Client: Which surface of the target does this nanobody cover?

Consultant: The target is a four helix bundle protein from candidate phyla bacteria. The nanobody lies mainly along its N-terminal helix and reaches onto neighbouring helices. The structures and all effects on binding are computed predictions, not measurements.

Client: Here is the target sequence: MDNTAFKRQLISRAFTFARNVIKLVDDFPSKRAAWVIADQLLRSATSIGANIMEAQAASSRKDFINFLNHALKSANETKFWLALAKDIAPRKREEIEKLLKEVDELARILGSSVKSLKKT

And here is the starting nanobody: EVQLVESGGGVVQPGGSLRLSCAASGFTLDDYVMYWYRQAAGIERELIASIFVLGDTDYVDSVKGRFTISRDNSENTMYLQMNSLRAEDTGLYYCAKEKPDAPVGGEIRPSDMDVWGQGTLVTVSS

Co-folded model of the target and the binder:
């Protein structure tokens, strides 16, 4: 399989993840802590896919790895905000657990990709 | 309930055209990578076209320039426009939805799909 299919699959998965986070935060309760968590969660979750998209335009292998590293950092940050979201939106706990599982997988894919690329 | 229903198959002469439809229900079609597969008699299913979440497409070499995958998100329906049909295009055509946790990278396999349609038959004969 060529590099183009990998990029398209990864972007697709990250985009759908971001959509699901958007849907999640729309249902957060209207209170101060929920606003703060929703804002941070949206920023970090959408940044995963945004950095993968930026990687497509990278002019060097080093730039490509750098954008994937930024996406990985955003994925790890998103885990933190999702974990806090379980306390903020307990009615959504099951949905949040599904999203935590997905962002773990995105982080694993990104980490594995960066590791593989640095070896060559 | 999650379903995919293909339609639009039929008998067509070589050089002819046919448009297949894949109606999705129970999920939002453009949240997932979607595929068209075909299966000729006695052969394993062959991936022929893909449409990714952002709308990018990919095709097997044998159909490039002849087949076009597309979708209409307002109808929650995917399409395969098949032009310049050949005898070797004869087969059962399936649409498939990728699992939410399907592996990224490597070979795209039928086992990575969680929903299949029933198939629609395309016969290209003179």
């Amino acid at each position: 399989m060529d590099n183009t299919a990998f990029k398209r699959q990864l972007i697709s998965r990250a985009f759908t993840f971001a959509r699901n986070v958007i849907k999640l935060v729309d249902d957060f309760p209207s209170k101060r802590a929920a606003w703060v968590i929703a804002d941070q969660l949206l920023r970090s979750a959408t940044s995963i896919g945004a950095n993968i998209m930026e990687a497509q335009a990278a002019s060097s292998r080093k730039d490509f790895i750098n954008f994937l590293n930024h996406a990985l950092k955003s994925a790890n940050e998103t885990k933190f905000w999702l974990a806090l979201a379980k306390d903020i939106a307990p009615r959504k706990r099951e949905e949040i657990e599904k999203l935590l599982k997905e962002v773990d997988e995105l982080a694993r894919i990104l980490g594995s990709s960066v590791k593989s690329l640095k070896k060559t | 309930e999650v379903q995919l229903v293909e339609s639009g198959g039929g008998v067509v002469q070589p050089g002819g055209s046919l448009r297949l439809s894949c109606a999705a229900s129970g999920f939002t079609l453009d949240d997932y990578v979607m595929y068209w597969y075909r299966q000729a008699a006695g052969i394993e299913r062959e991936l022929i076209a893909s449409i990714f979440v952002l709308g990018d497409t990919d095709y097997v070499d044998s159909v490039k320039g002849r087949f076009t995958i597309s979708r209409d998100n307002s109808e929650n329906t995917m399409y395969l426009q098949m032009n310049s049909l050949r005898a070797e295009d004869t087969g059962l055509y399936y649409c498939a939805k990728e699992k939410p946790d399907a592996p990224v990278g490597g070979e795209i396999r039928p086992s990575d799909m969680d929903v299949w349609g029933q198939g629609t038959l395309v016969t290209v004969s003179s």

How do they meet?

Consultant: Numbering runs sequentially along each chain, without an antibody scheme. The binder's CDR1 faces target Thr16, Arg19 and Lys23. CDR2 covers target Arg8, Ile11, Ser12, Phe15 and Met53, while CDR3 reaches target Phe6, Gln9, Leu10, Arg13 and Ile109. Each step mutates the parent sequence, meaning the best design so far, and is compared with it.

Client: What does the first step, G105S, do?

Consultant: Binder Gly105, in CDR3, makes a backbone hydrogen bond with target Gln9. With serine, predicted binding is stronger, and this variant becomes the parent sequence. The bond remains, and binder Gly106 and Glu107 gain backbone hydrogen bonds to the same glutamine. Serine is less flexible than glycine, so it may settle the loop in a suitable shape.

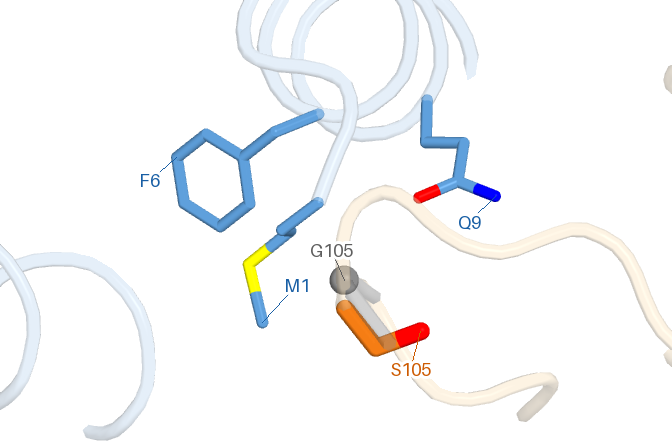
G105S near target Met1, Phe6 and Gln9, with the old side chain gray, the new one orange and target residues blue. Throughout, dashed lines are the polar contacts of just the one model drawn; the text follows the consensus of the predictions, so the two can differ.

Client: What about L54N in CDR2?

Consultant: Binder Leu54 rests against target Ile11, Phe15 and Met53. Computed binding goes down sharply, so leucine stays. The variant cannot be placed reliably on the target. Asparagine is close to leucine in size, but its amide probably gives up water without finding partners on this hydrophobic patch.

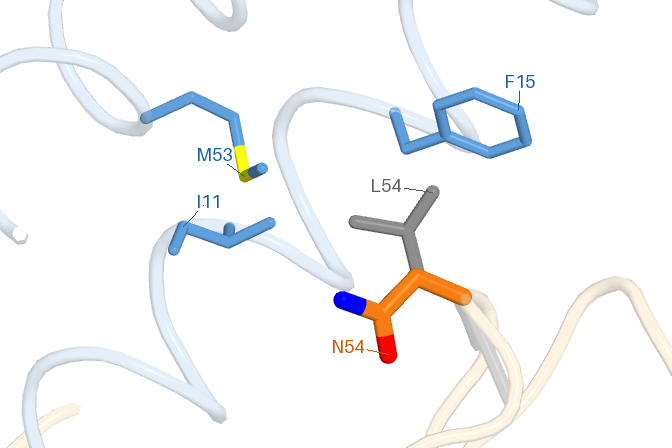
L54N laid onto the parent's pose, beside target Ile11, Phe15 and Met53.

Client: And D30S in CDR1?

Consultant: Binder Asp30 forms a salt bridge and a backbone hydrogen bond with target Arg19. Predicted binding is weaker with serine, and the aspartate is kept. Serine still hydrogen bonds to the arginine, but a neutral side chain cannot make the salt bridge, which suggests that the charge itself matters.

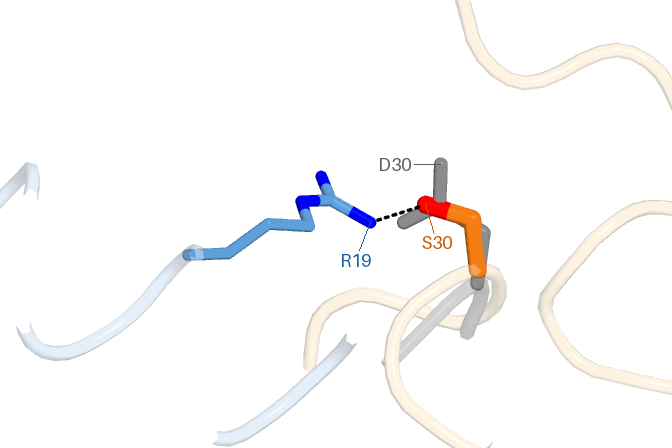
D30S shown with target Arg19.

Client: How does D58Y fare?

Consultant: Binder Asp58, in CDR2, sits near target Asp2, another negative charge. The mutation brings a large drop in computed binding and is not carried forward. No dependable pose emerges. Removing a repulsion might be expected to help, so the contacts do not explain this result, though the ring may be too bulky here.

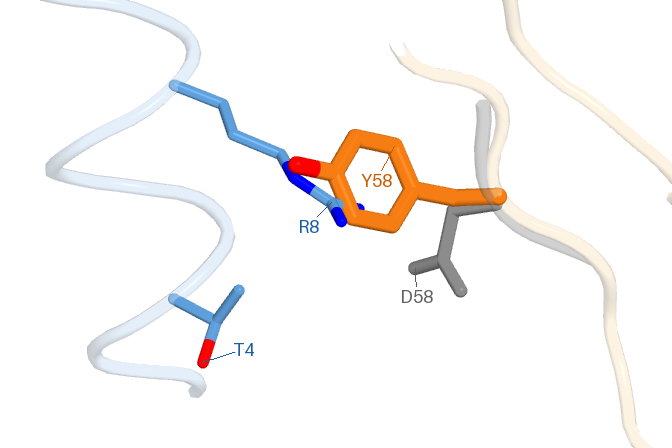
D58Y overlaid on the parent's pose, with target Thr4 and Arg8.

Client: What happens with S105W?

Consultant: Binder Ser105 has the backbone hydrogen bond to target Gln9. Tryptophan makes predicted binding far weaker, so the parent sequence stands. The binder's placement becomes uncertain, perhaps because such a large ring cannot fit where the loop runs close to the helix.

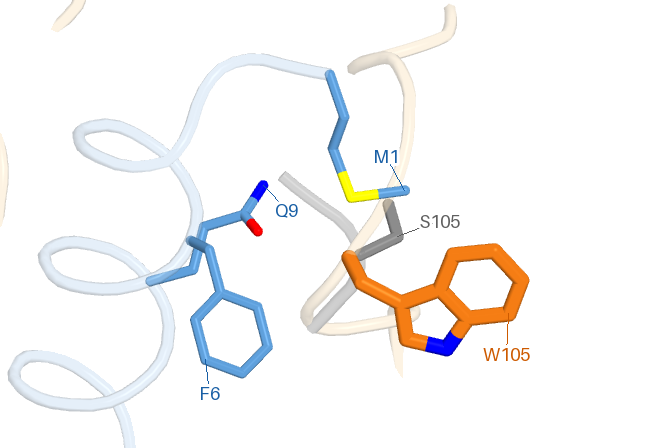
S105W laid onto the parent's pose, near target Met1, Phe6 and Gln9.

Client: And S105I, at the same position?

Consultant: This replaces the same serine, with its backbone bond to target Gln9. Computed binding again falls steeply, and serine remains. There is no trustworthy pose to inspect, but isoleucine and tryptophan together suggest that bulky hydrophobic groups suit this spot poorly.

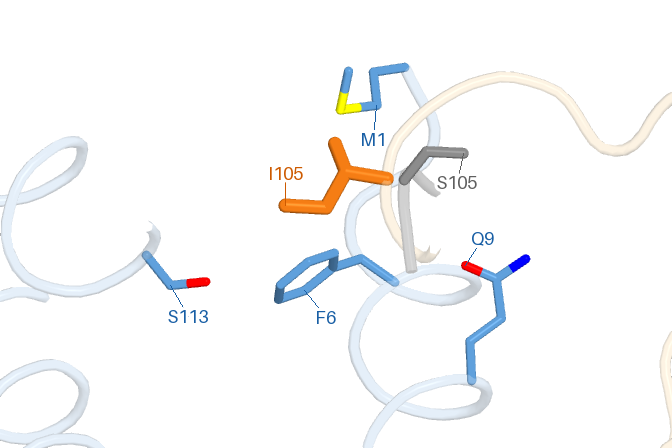
S105I overlaid on the parent's pose, with target Met1, Phe6, Gln9 and Ser113.

Client: What does V33I change?

Consultant: Binder Val33, in CDR1, only grazes target Ser12. Computed binding goes up, and isoleucine joins Ser105 in the parent sequence. It packs against both Gln9 and Ser12 of the target. The extra carbon probably fills a small gap while preserving valine's branched, nonpolar character.

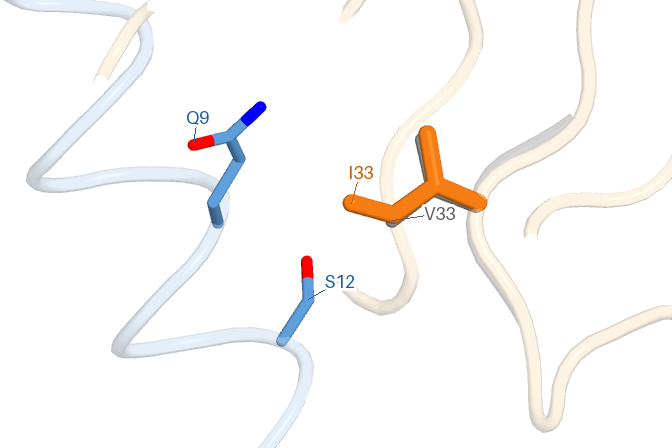
V33I beside target Gln9 and Ser12.

Client: How about V53P in CDR2?

Consultant: Binder Val53 lies against target Ser12 and Phe15 and makes a backbone hydrogen bond to that serine. Predicted binding is much weaker, so valine is retained. Proline touches the same residues, but the hydrogen bond disappears, plausibly because proline lacks a backbone NH and constrains the loop. Binder Leu54 also loses contact with target Ile11, and a new salt bridge from binder Asp58 to target Arg8 does not compensate.

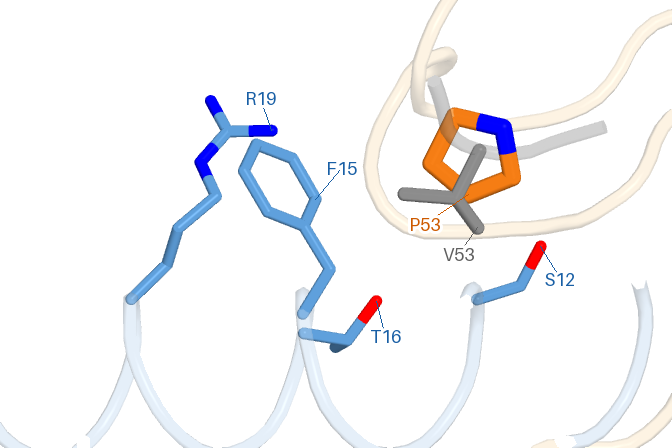
V53P with target Ser12, Phe15, Thr16 and Arg19.

Client: What comes of V104F in CDR3?

Consultant: Binder Val104 nestles among target Phe6, Gln9, Leu10 and Ile109. Computed binding goes down a long way, and the mutation is dropped. Phenylalanine keeps those neighbours and adds target Arg13, Glu105 and Leu106. Hydrogen bonds also appear from binder Glu98 to target Gln9 and from binder Pro100 to target Arg13. However, binder Ser105 and Glu107 lose their backbone bonds to target Gln9, so the ring seems to gain its contacts by displacing the loop.

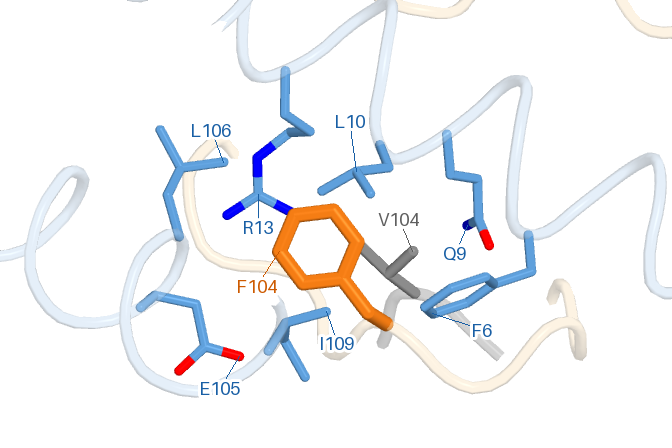
V104F among target Phe6, Gln9, Leu10, Arg13, Glu105, Leu106 and Ile109.

Client: What is the prediction for V53H?

Consultant: The parent's Val53 contacts target Ser12 and Phe15, with a backbone bond to the serine. Histidine leaves predicted binding far weaker and is set aside. It touches both residues but lacks that bond. Binder Asp30 also loses its links to target Arg19, and binder Asp31 its packing against target Thr16, although binder Ile108 now meets target Ala5. The larger ring may push neighbouring CDR1 out of position.

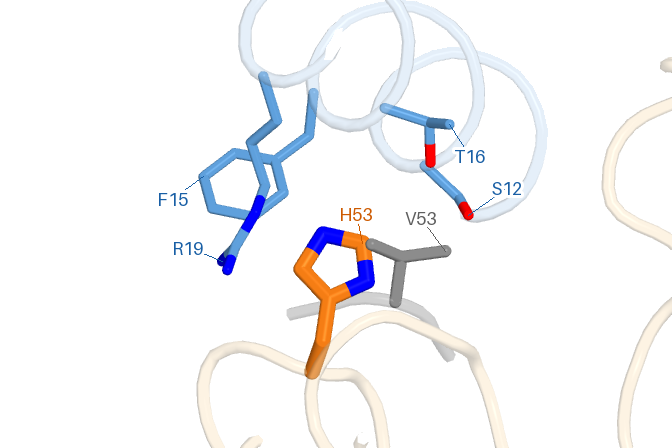
V53H beside target Ser12, Phe15, Thr16 and Arg19.

Client: And V53Y?

Consultant: Tyrosine replaces that same valine against target Ser12 and Phe15. The loss in computed binding is large, and the parent sequence is unchanged. No convincing pose results, and the likely cause is too little room for an aromatic ring so near the helix.

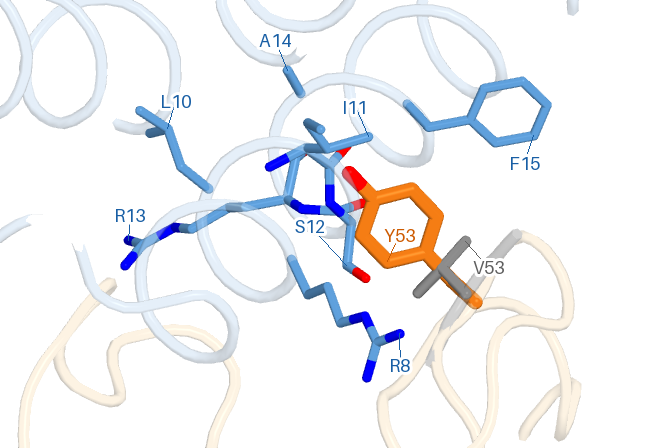
V53Y laid onto the parent's pose, with target residues including Ile11, Ser12 and Phe15.

Client: Where does S105T lead?

Consultant: Binder Ser105 bonds through the backbone to target Gln9. Predicted binding is essentially unchanged, so serine stays. Threonine preserves the bond. It branches at the same carbon as isoleucine, so isoleucine's trouble probably lies in size or hydrophobicity more than in branching alone.

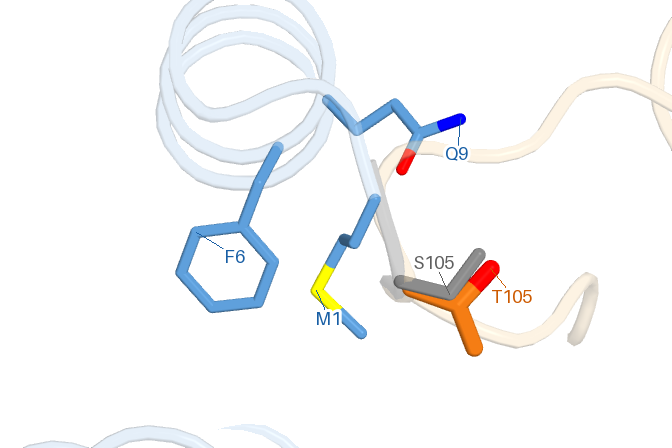
S105T near target Met1, Phe6 and Gln9.

Client: What about V53L?

Consultant: Here binder Val53, packed against target Ser12 and Phe15 and bonded to the serine, gives way to a longer aliphatic residue. Computed binding drops heavily, and valine is kept. The model finds no reliable arrangement for the pair. Hydrophobicity alone seems insufficient, and the site probably needs valine's compact shape.

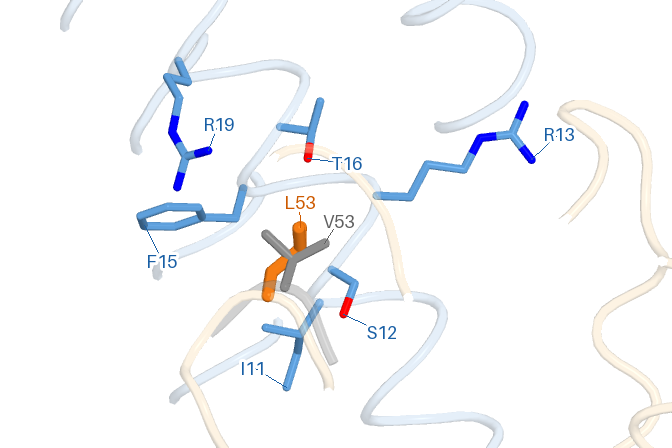
V53L overlaid on the parent's pose, with target residues including Ser12, Phe15 and Thr16.

Client: How does S105N compare?

Consultant: The starting point is again binder Ser105 and its backbone bond to target Gln9. Predicted binding is stronger, and asparagine enters the parent sequence. The bond persists, and binder Val104 now also packs against target Arg13. Asparagine readily adopts turn conformations, so it may refine the loop's shape, as no new contact of its own accounts for the gain.

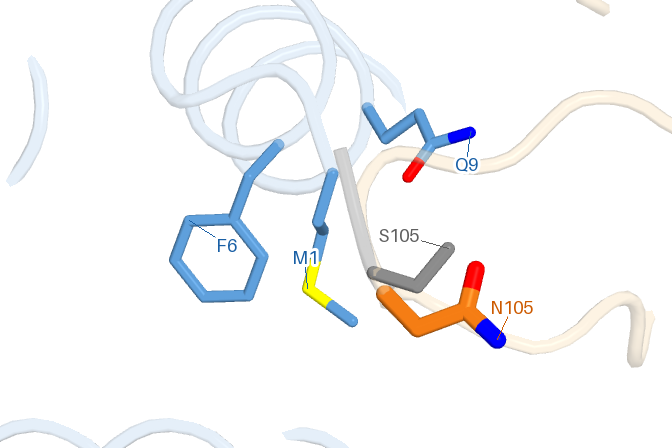
S105N with target Met1, Phe6 and Gln9.

Client: With Asn105 beside it, what does V104F do?

Consultant: Binder Val104 now touches target Phe6, Gln9, Leu10, Arg13 and Ile109. Computed binding goes down sharply here too, so valine remains. Phenylalanine keeps those contacts, while binder Phe52 gains contact with target Gln9 and binder Asp101 with target Glu102. But binder Asn105 and Glu107 lose their backbone bonds to target Gln9, and binder Leu54 leaves target Met53. Losing the same bonds in both backgrounds supports the idea that the ring distorts CDR3.

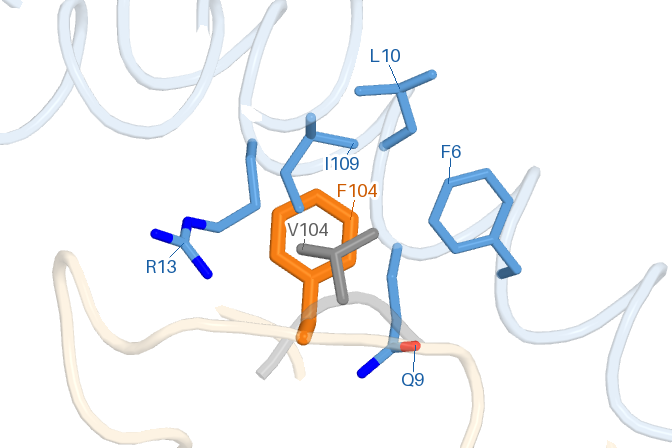
V104F among target Phe6, Gln9, Leu10, Arg13 and Ile109.

Client: Which design is best overall?

Consultant: It is V33I/G105N relative to the start, with far stronger predicted binding and a confidently modelled interface. Its sequence is: EVQLVESGGGVVQPGGSLRLSCAASGFTLDDYIMYWYRQAAGIERELIASIFVLGDTDYVDSVKGRFTISRDNSENTMYLQMNSLRAEDTGLYYCAKEKPDAPVNGEIRPSDMDVWGQGTLVTVSS

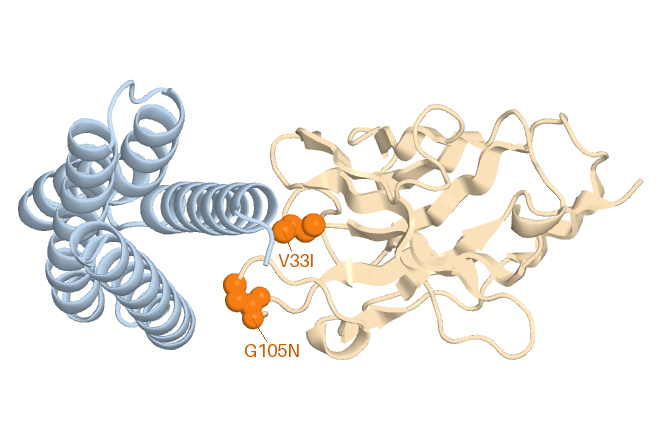
The whole final complex, with the target pale blue, the binder pale orange and the V33I/G105N side chains as orange spheres.

Client: So what does this target want from a binder?

Consultant: The predictions favor closely fitted aliphatic side chains on the binder: Ile33 against target Gln9 and Ser12, Val53 against target Ser12 and Phe15, Leu54 on target Ile11, Phe15 and Met53, and Val104 among target Phe6, Leu10 and Ile109. At binder position 105 they favor a modest polar residue, asparagine best among those tried, with the CDR3 backbone hydrogen bonded to target Gln9.

They also favor acidic partners for the target's basic residues, as with binder Asp30 at target Arg19. Binder Asp31 pairs with target Arg19 and Lys23, and binder Asp56 with target Arg8, though no step tests those aspartates.

On the binder, the predictions argue against proline or larger residues at 53, a polar amide at 54, tyrosine at 58, phenylalanine at 104, bulky hydrophobic groups at 105 and loss of the charge at 30. Added contact appears to help when the existing backbone hydrogen bonds survive.